The target is the antitoxin HicB from an Actinomycetes bacterium, possibly just one domain of it.

Target sequence: MVEVVERKTYHVDAYQDDKWWVLQVQEMPNAISQVKSLDQADEWIREAINIVSDEPEDSFDVVIIPVVGEELEAALAEAREFAAELDQFQQRMARMSRSVVHELSKLNIKGKDIAAILKVSPQRVSQLLKGNK

Starting nanobody, numbered sequentially along the chain: EVQLVESGGGLVQAGESLRLSCAASGSLSDNYSIGWYRQPPGKQREGVAAIKGNDYTLYAESVKGRFAISKANAKNTVYLQMNSLRPEDTAVYYCKVLQDTRRYWGQGTQVTVSS

Backbone model:
Amino acid sequence: MVEVVERKTYHVDAYQDDKWWVLQVQEMPNAISQVKSLDQADEWIREAINIVSDEPEDSFDVVIIPVVGEELEAALAEAREFAAELDQFQQRMARMSRSVVHELSKLNIKGKDIAAILKVSPQRVSQLLKGNK
Amino acid sequence: EVQLVESGGGLVQAGESLRLSCAASGSLSDNYSIGWYRQPPGKQREGVAAIKGNDYTLYAESVKGRFAISKANAKNTVYLQMNSLRPEDTAVYYCKVLQDTRRYWGQGTQVTVSS
Repeated sequence: MVEVVERKTYHVDAYQDDKWWVLQVQEMPNAISQVKSLDQADEWIREAINIVSDEPEDSFDVVIIPVVGEELEAALAEAREFAAELDQFQQRMARMSRSVVHELSKLNIKGKDIAAILKVSPQRVSQLLKGNK
Repeated sequence: EVQLVESGGGLVQAGESLRLSCAASGSLSDNYSIGWYRQPPGKQREGVAAIKGNDYTLYAESVKGRFAISKANAKNTVYLQMNSLRPEDTAVYYCKVLQDTRRYWGQGTQVTVSS
């Protein structure tokens, strides 16, 4: 019989207080920590959870949720949406460029000249000729 | 760079008290956590208590109300006052410092609580 172990995920709000980020676990309100920079947040909150709950630090997942205020949250959501749109346009541009590069190559136009025609790097032309992106 | 030395372990009877000390050498920033962990016989190391640079304290549920962590005012020394000791508190007690993303451990001190 294979035992299925489901890992817990803890959601950690990170609030700015002066020069600190205060970390509070939503599911465990008495697990509180603080860091000067968010890149420390995962490790520091795992210590707090371990001490409070006696769960090994590597037995659960952590999601750090910076709380930056309603106006900034709206702006961040808009920026993320725009970044997603940009990615879609980049994917479309790559498909179109690949098609054009292959047609120009069939005309025996050299990669350096293809790069000049498309205004991309010669390295990019080489990638497009390989046909995988 | 931080080095840690634990002291104060020993053999005591259930219901008695011990005070562990952890002396840190080197520079501590104002952004640190100093804590106590223990490893009972045949079990994994578990957290006991921690104190932060801003004096915030954390306790394991099993020791709340019995153990108290504190800092010495003029020293890089942290105390763990252990009251109402039980046989299940028997373990090697380790001091740990978390500073930035680095962890520093002490050598451990044995605490044995007989019934």

All structures here are models, and the effects on binding are estimates drawn from them, untested by experiment.

Is p.Leu98Asn predicted to harm binding? Yes, it is deleterious. Leu98, in the binder's CDR3, rests against the target's helical Glu43, Trp44 and Glu47. With asparagine, the model finds no reliable placement for the binder, perhaps because a polar amide covers tryptophan poorly. The starting sequence remains the working design.

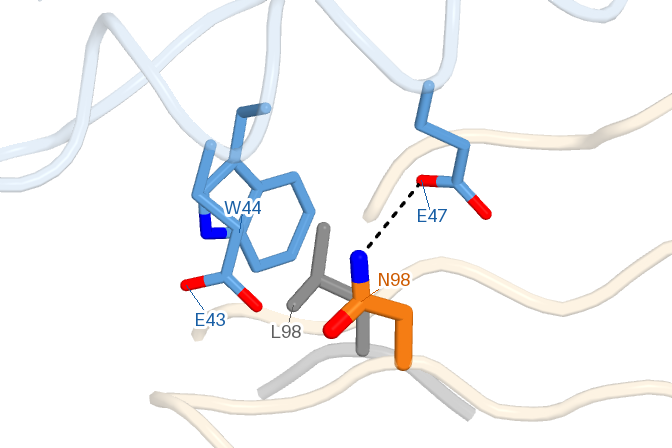
Mutation p.Leu98Asn beside target Glu43, Trp44 and Glu47, with the old side chain gray, the new one orange and target residues blue. Dashes in these pictures mark polar contacts in a single prediction; a bond that most other predictions lack is treated as absent in the text.

How does a design with p.Ser33Thr, p.Tyr59Phe and p.Leu98Phe compare with the working design in predicted affinity? It falls short. The binder's Ser33, in CDR1, touches target Trp44 and hydrogen-bonds to Glu47, while its Tyr59, in CDR2, only grazes target Ile51 and Val52. The new docking is uncertain. Extra bulk near Trp44 may be responsible, but the mutations cannot be judged separately.

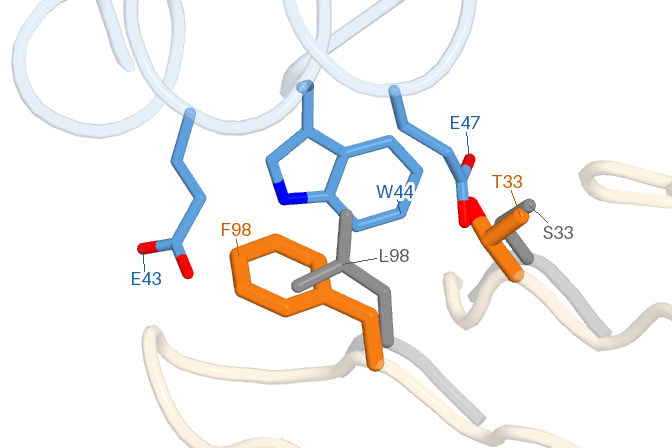
Mutations p.Leu98Phe and p.Ser33Thr, laid onto the earlier pose, near target Glu43, Trp44 and Glu47.

Which way does predicted binding move with p.Leu98Tyr, p.Thr101Leu and p.Arg103His? Downward. In CDR3, Thr101 lies against target Gln40, and Arg103 forms salt bridges with target Glu43 and Glu57. Again no dependable pose emerges. Each of these designs replaces Leu98, which suggests that its fit matters, although the other mutations may contribute.

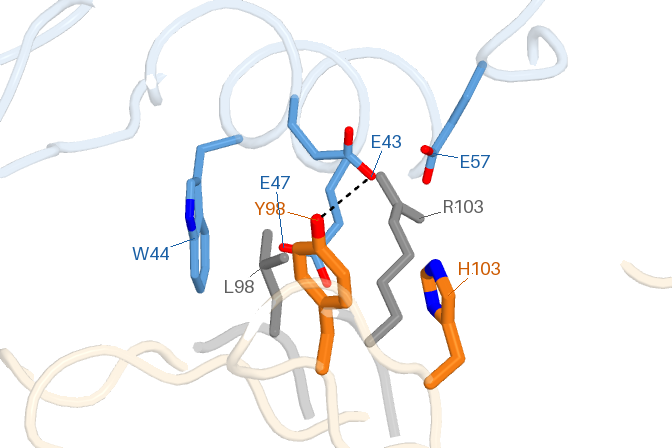
Mutations p.Leu98Tyr and p.Arg103His near target Glu43, Trp44, Glu47 and Glu57.

Are p.Asn31Gln and p.Gly53Pro expected to be deleterious? No, they are highly advantageous. In CDR2, Gly53 has no lasting contact, whereas proline settles against target Trp20 and Trp44. In CDR1, Gln31 keeps asparagine's contacts with target Trp20 and Lys36 but gives up those with Trp44 and Gln40, and the binder's Asp30 loses its salt bridge to Lys36. Proline stacks well on aromatic rings and stiffens loops, a plausible explanation, though neither mutation is tried alone. Both enter the working design.

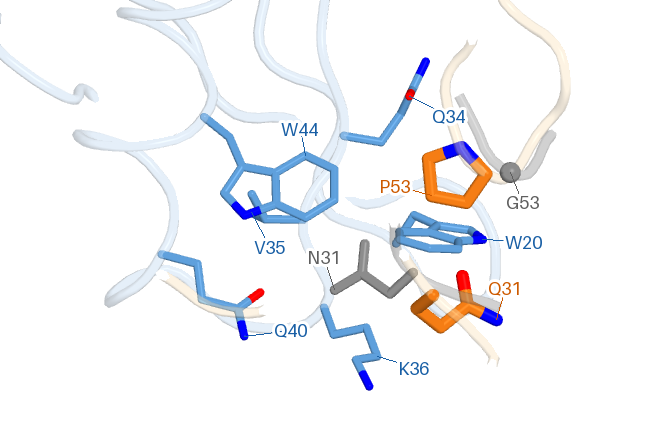
Mutations p.Asn31Gln and p.Gly53Pro among target Trp20, Lys36, Gln40 and Trp44.

Where does p.Thr101Ser stand against the working design in modeled affinity? It comes out ahead and is kept. Threonine leans on target Gln40 and Glu43, while serine hydrogen-bonds to Glu43. Losing the methyl group may let the hydroxyl reach the carboxylate. The binder's Asp30 also regains target Lys36, and its Gln31 adds contacts with Trp44 and the Lys36 backbone, though its Asp100 loses a hydrogen bond to Gln40.

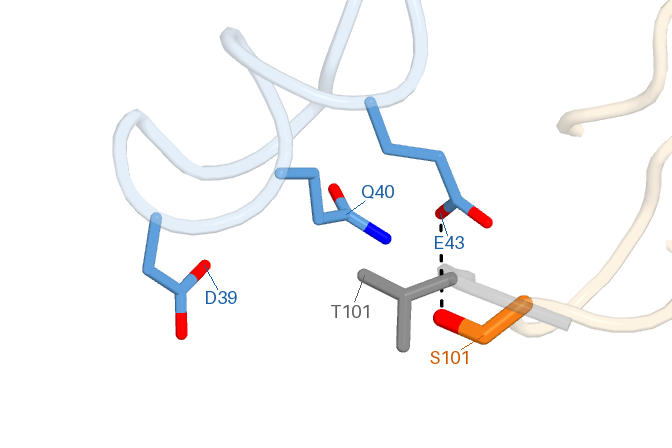
Mutation p.Thr101Ser beside target Asp39, Gln40 and Glu43.

In which direction do p.Ser33Asn, p.Lys52Arg and p.Tyr59Phe shift computed binding? Sharply downward. The binder's Asn33 still touches target Trp44 but lacks serine's hydrogen bond to Glu47. In CDR2, Arg52 retains lysine's salt bridge to Glu47 and adds hydrogen bonds to the target's Ser33 and Trp44 backbone, while Phe59 stays peripheral. Hydrogen bonds to target Gln40 and Trp20 disappear elsewhere. With gains as well as losses, the contacts do not readily explain so large a drop.

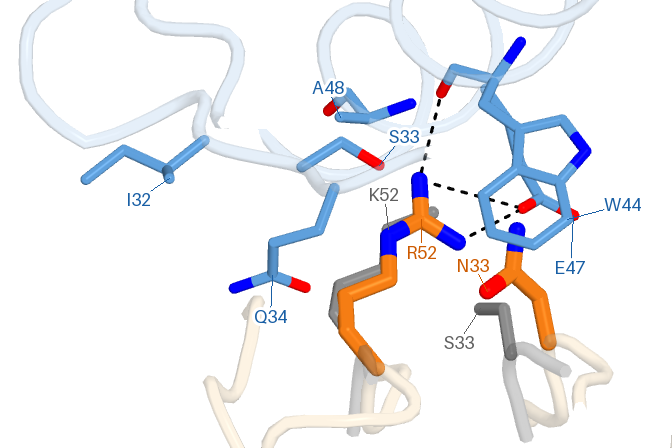
Mutations p.Lys52Arg and p.Ser33Asn near target Ser33, Trp44 and Glu47.

Should we expect p.Asp30Glu, p.Lys52Thr and p.Pro53Ser to hurt binding? Yes, the prediction worsens. The binder's Glu30 preserves the salt bridge to target Lys36, but its Thr52 trades contacts with target Ser33 and Glu47 for a hydrogen bond to Gln34. Its Ser53 only brushes Trp20, where proline nestles against Trp20, Gln34 and Trp44. Uncovering the tryptophans is a likely cost, though it is not isolated.

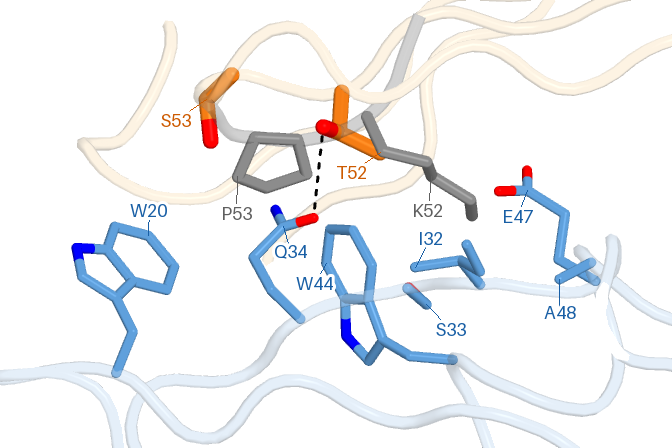
Mutations p.Lys52Thr and p.Pro53Ser near target Trp20, Gln34, Trp44 and Glu47.

How does predicted affinity with p.Pro53Thr and p.Tyr56Glu measure up to the working design? It falls far short. Besides removing the proline, this design replaces CDR2's Tyr56, which lies on target Ile32 and hydrogen-bonds to the backbone of target Asn30. No trustworthy pose results. Both mutations put more polar groups against hydrophobic surface, so either could be responsible.

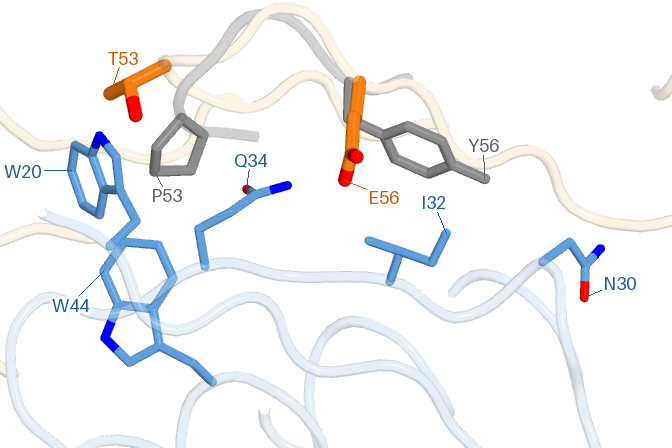
Mutations p.Pro53Thr and p.Tyr56Glu, laid onto the earlier pose, near target Trp20, Asn30, Ile32 and Trp44.

Does p.Tyr59Ala move predicted binding up or down? Neither, to any real extent. At this binder position, tyrosine and alanine alike only skim target Ile51 and Val52, so the ring appears dispensable. The working design keeps tyrosine.

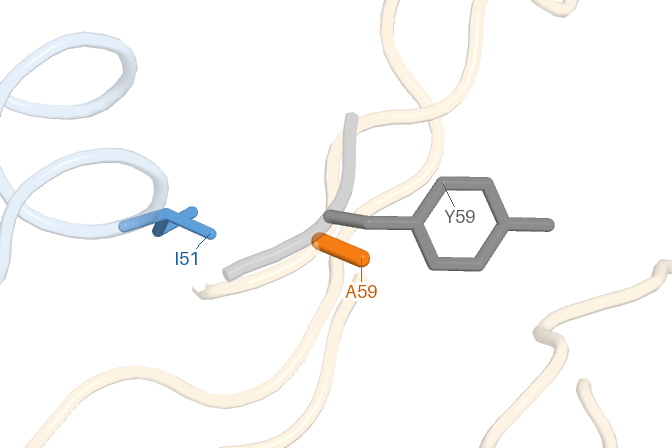
Mutation p.Tyr59Ala near target Ile51.

Are p.Tyr56Val, p.Ser101Arg and p.Arg103Asn detrimental to modeled binding? Yes, severely. They remove the binder's ring on target Ile32, its hydroxyl bonded to Glu43 and its charge paired with Glu57, and the complex can no longer be modeled with confidence. Arginine at 101 might seem suited to an acidic neighbor, but it does not rescue this combination.

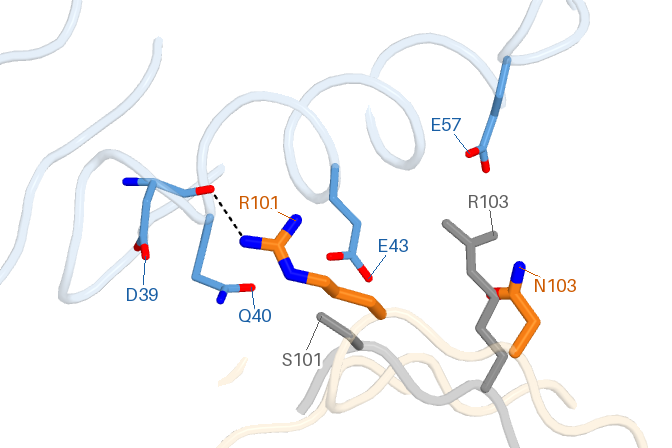
Mutations p.Ser101Arg and p.Arg103Asn near target Gln40, Glu43 and Glu57.

How does p.Leu98Ile fare against the working design in expected affinity? It falls behind. The binder's isoleucine touches target Trp44 and Glu47 just as leucine does, so the contacts offer no explanation. Isoleucine is equally hydrophobic but branches closer to the backbone, suggesting that shape matters here.

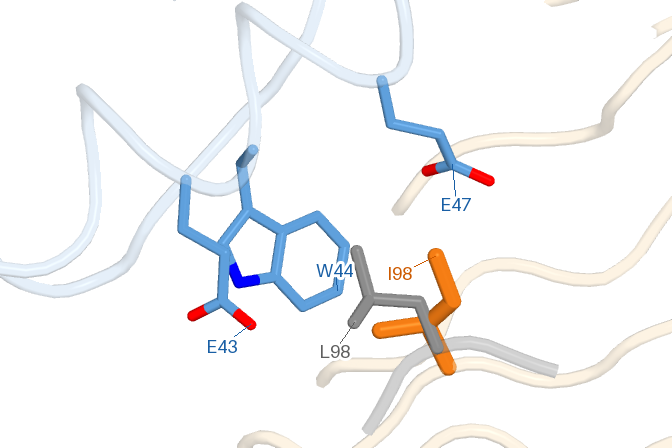
Mutation p.Leu98Ile beside target Glu43, Trp44 and Glu47.

Which way do p.Asp30Glu, p.Lys52Gln and p.Asn54Val take predicted binding? Upward, and all three join the working design. The binder's longer Glu30 pairs with target Lys19 as well as Lys36. Its Gln52 gives up the salt bridge to Glu47 but hydrogen-bonds to target Ser33. In CDR2, Val54 loses asparagine's hydrogen bond to Trp20, yet lies against Trp20 and Gln34 and bonds to Gln34 through its backbone. The credit cannot be divided, but position 52 evidently can do without a charge.

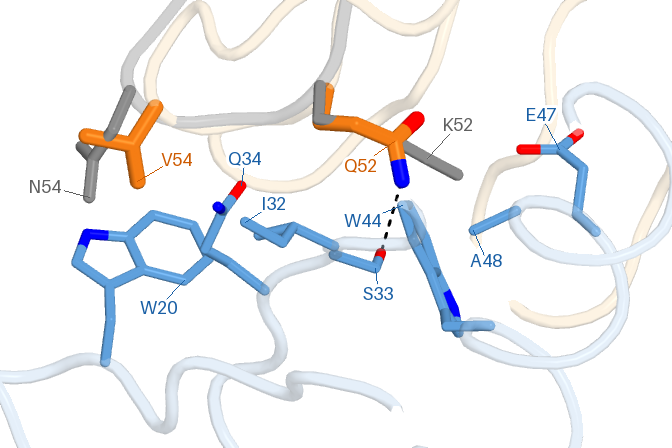
Mutations p.Lys52Gln and p.Asn54Val near target Trp20, Ser33, Gln34 and Glu47.

Is p.Arg103Asn, by itself, predicted to be deleterious? No, it is about neutral. The binder loses its salt bridges to target Glu43 and Glu57, and asparagine finds no stable partner. Exposed ion pairs often contribute little because water competes for them. The earlier drop with this mutation therefore more likely came from position 56 or 101. The working design retains arginine.

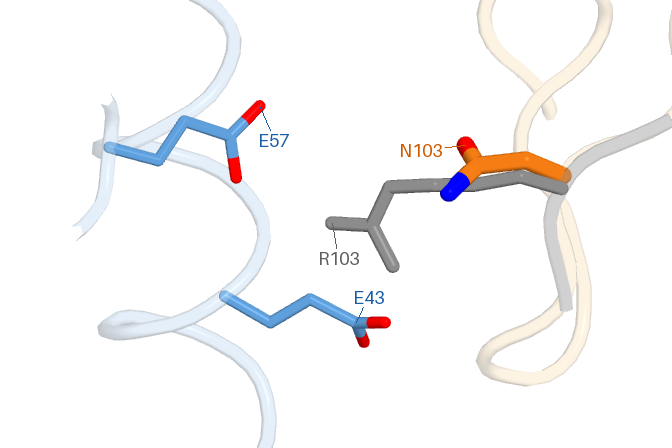
Mutation p.Arg103Asn near target Glu43 and Glu57.

How does p.Ser33Arg compare with the working design in computed affinity? It matches it closely and is not adopted. The binder's arginine still touches target Trp44, replaces serine's hydrogen bond to Glu47 with a salt bridge, and bonds to the target's Ser33 and Trp44 backbone. However, the binder's Pro53 loses contact with Trp44, and its Glu30 and Gln52 lose some packing. Gains and losses may cancel.

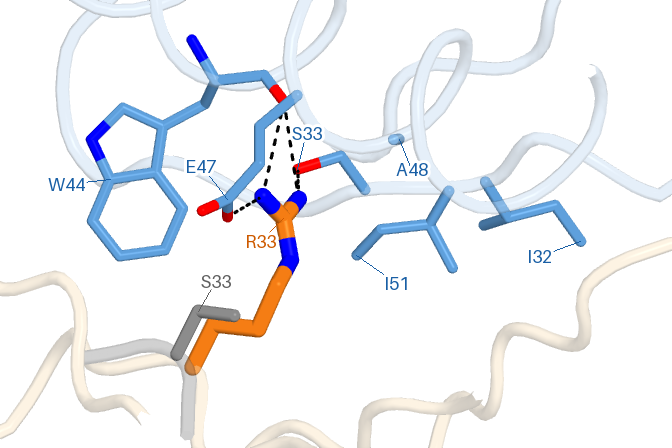
Mutation p.Ser33Arg near target Ser33, Trp44 and Glu47.

In which direction does modeled binding go with p.Tyr32Ile and p.Asp55Gly? There is no clear change, and the working design stands. CDR1 position 32 hardly reaches target Trp44 with either side chain, and CDR2 position 55 makes no persistent contact. The binder's Gln31 recovers a hydrogen bond to target Gln40, without evident benefit.

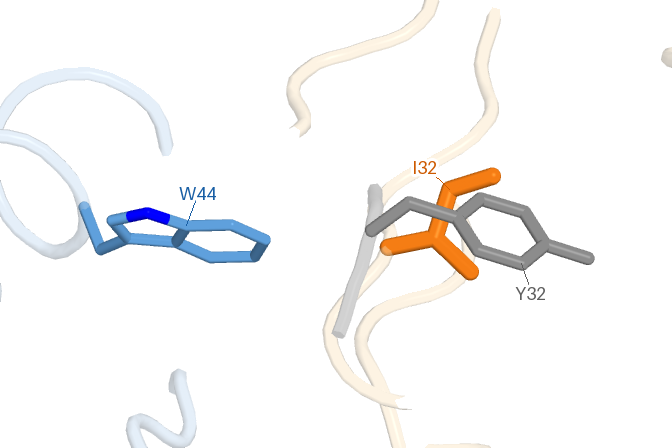
Mutation p.Tyr32Ile near target Trp44.

Are p.Leu58Thr and p.Ser101Phe expected to impair binding? Yes, greatly. In CDR2, Leu58 covers target Ala48 and Ile51, but the shorter, more polar threonine reaches only Ile51. The binder's Phe101 presses against target Gln40 and Glu43 and cannot supply serine's hydrogen bond. Either loss could explain the drop, which new hydrogen bonds to target Gln40 and Asn30 do not offset.

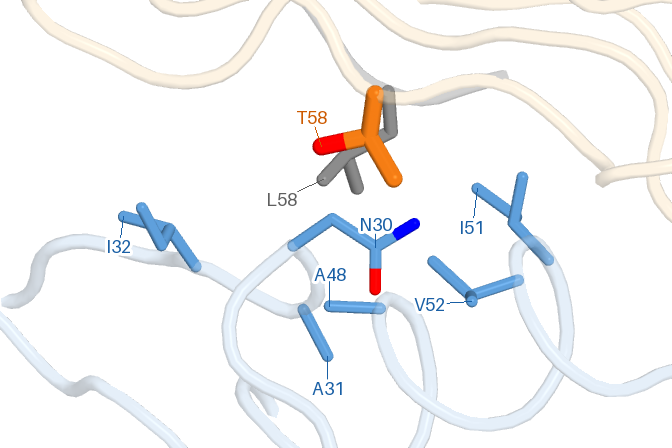
Mutation p.Leu58Thr near target Ile32, Ala48 and Ile51.

The best design overall carries p.Asp30Glu, p.Asn31Gln, p.Lys52Gln, p.Gly53Pro, p.Asn54Val and p.Thr101Ser. It is predicted to bind far better than the start, with a confidently modeled interface.

Final sequence: EVQLVESGGGLVQAGESLRLSCAASGSLSEQYSIGWYRQPPGKQREGVAAIQPVDYTLYAESVKGRFAISKANAKNTVYLQMNSLRPEDTAVYYCKVLQDSRRYWGQGTQVTVSS

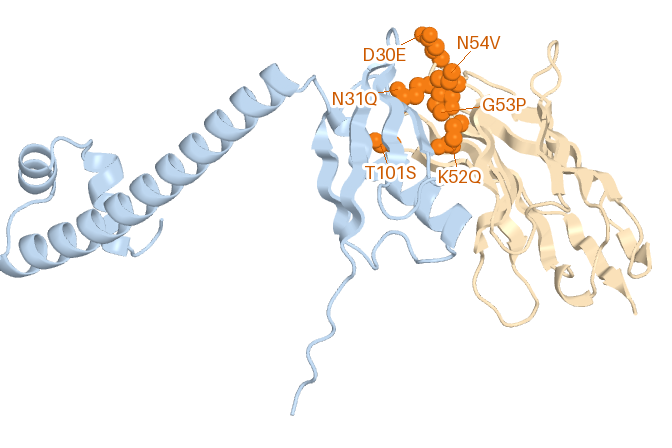
The final complex, with the target pale blue, the binder pale orange and side chains that differ from the start as orange spheres.

What, then, does this target want? The predictions favor close-fitting nonpolar cover for its Trp20 and Trp44, supplied by the binder's Pro53, Val54 and Leu98, with Gln31 alongside. They also favor keeping binder Tyr56 on target Ile32 and binder Leu58 on target Ala48 and Ile51. Among polar contacts, they favor a small hydroxyl at binder position 101 for target Glu43, glutamate at 30 for target Lys19 and Lys36, and glutamine at 52 for target Ser33. Only the preferences at 98 and 101 rest on single mutations; the rest are inferred from combinations.

Binder positions 32, 55, 59 and 103 look tolerant, and serine or arginine serves at 33 to engage target Glu47. The predictions argue against replacing Leu98, even with isoleucine, against polar substitutions at 53, 56 or 58, against bulk at 101, and against assuming that an added salt bridge means tighter binding.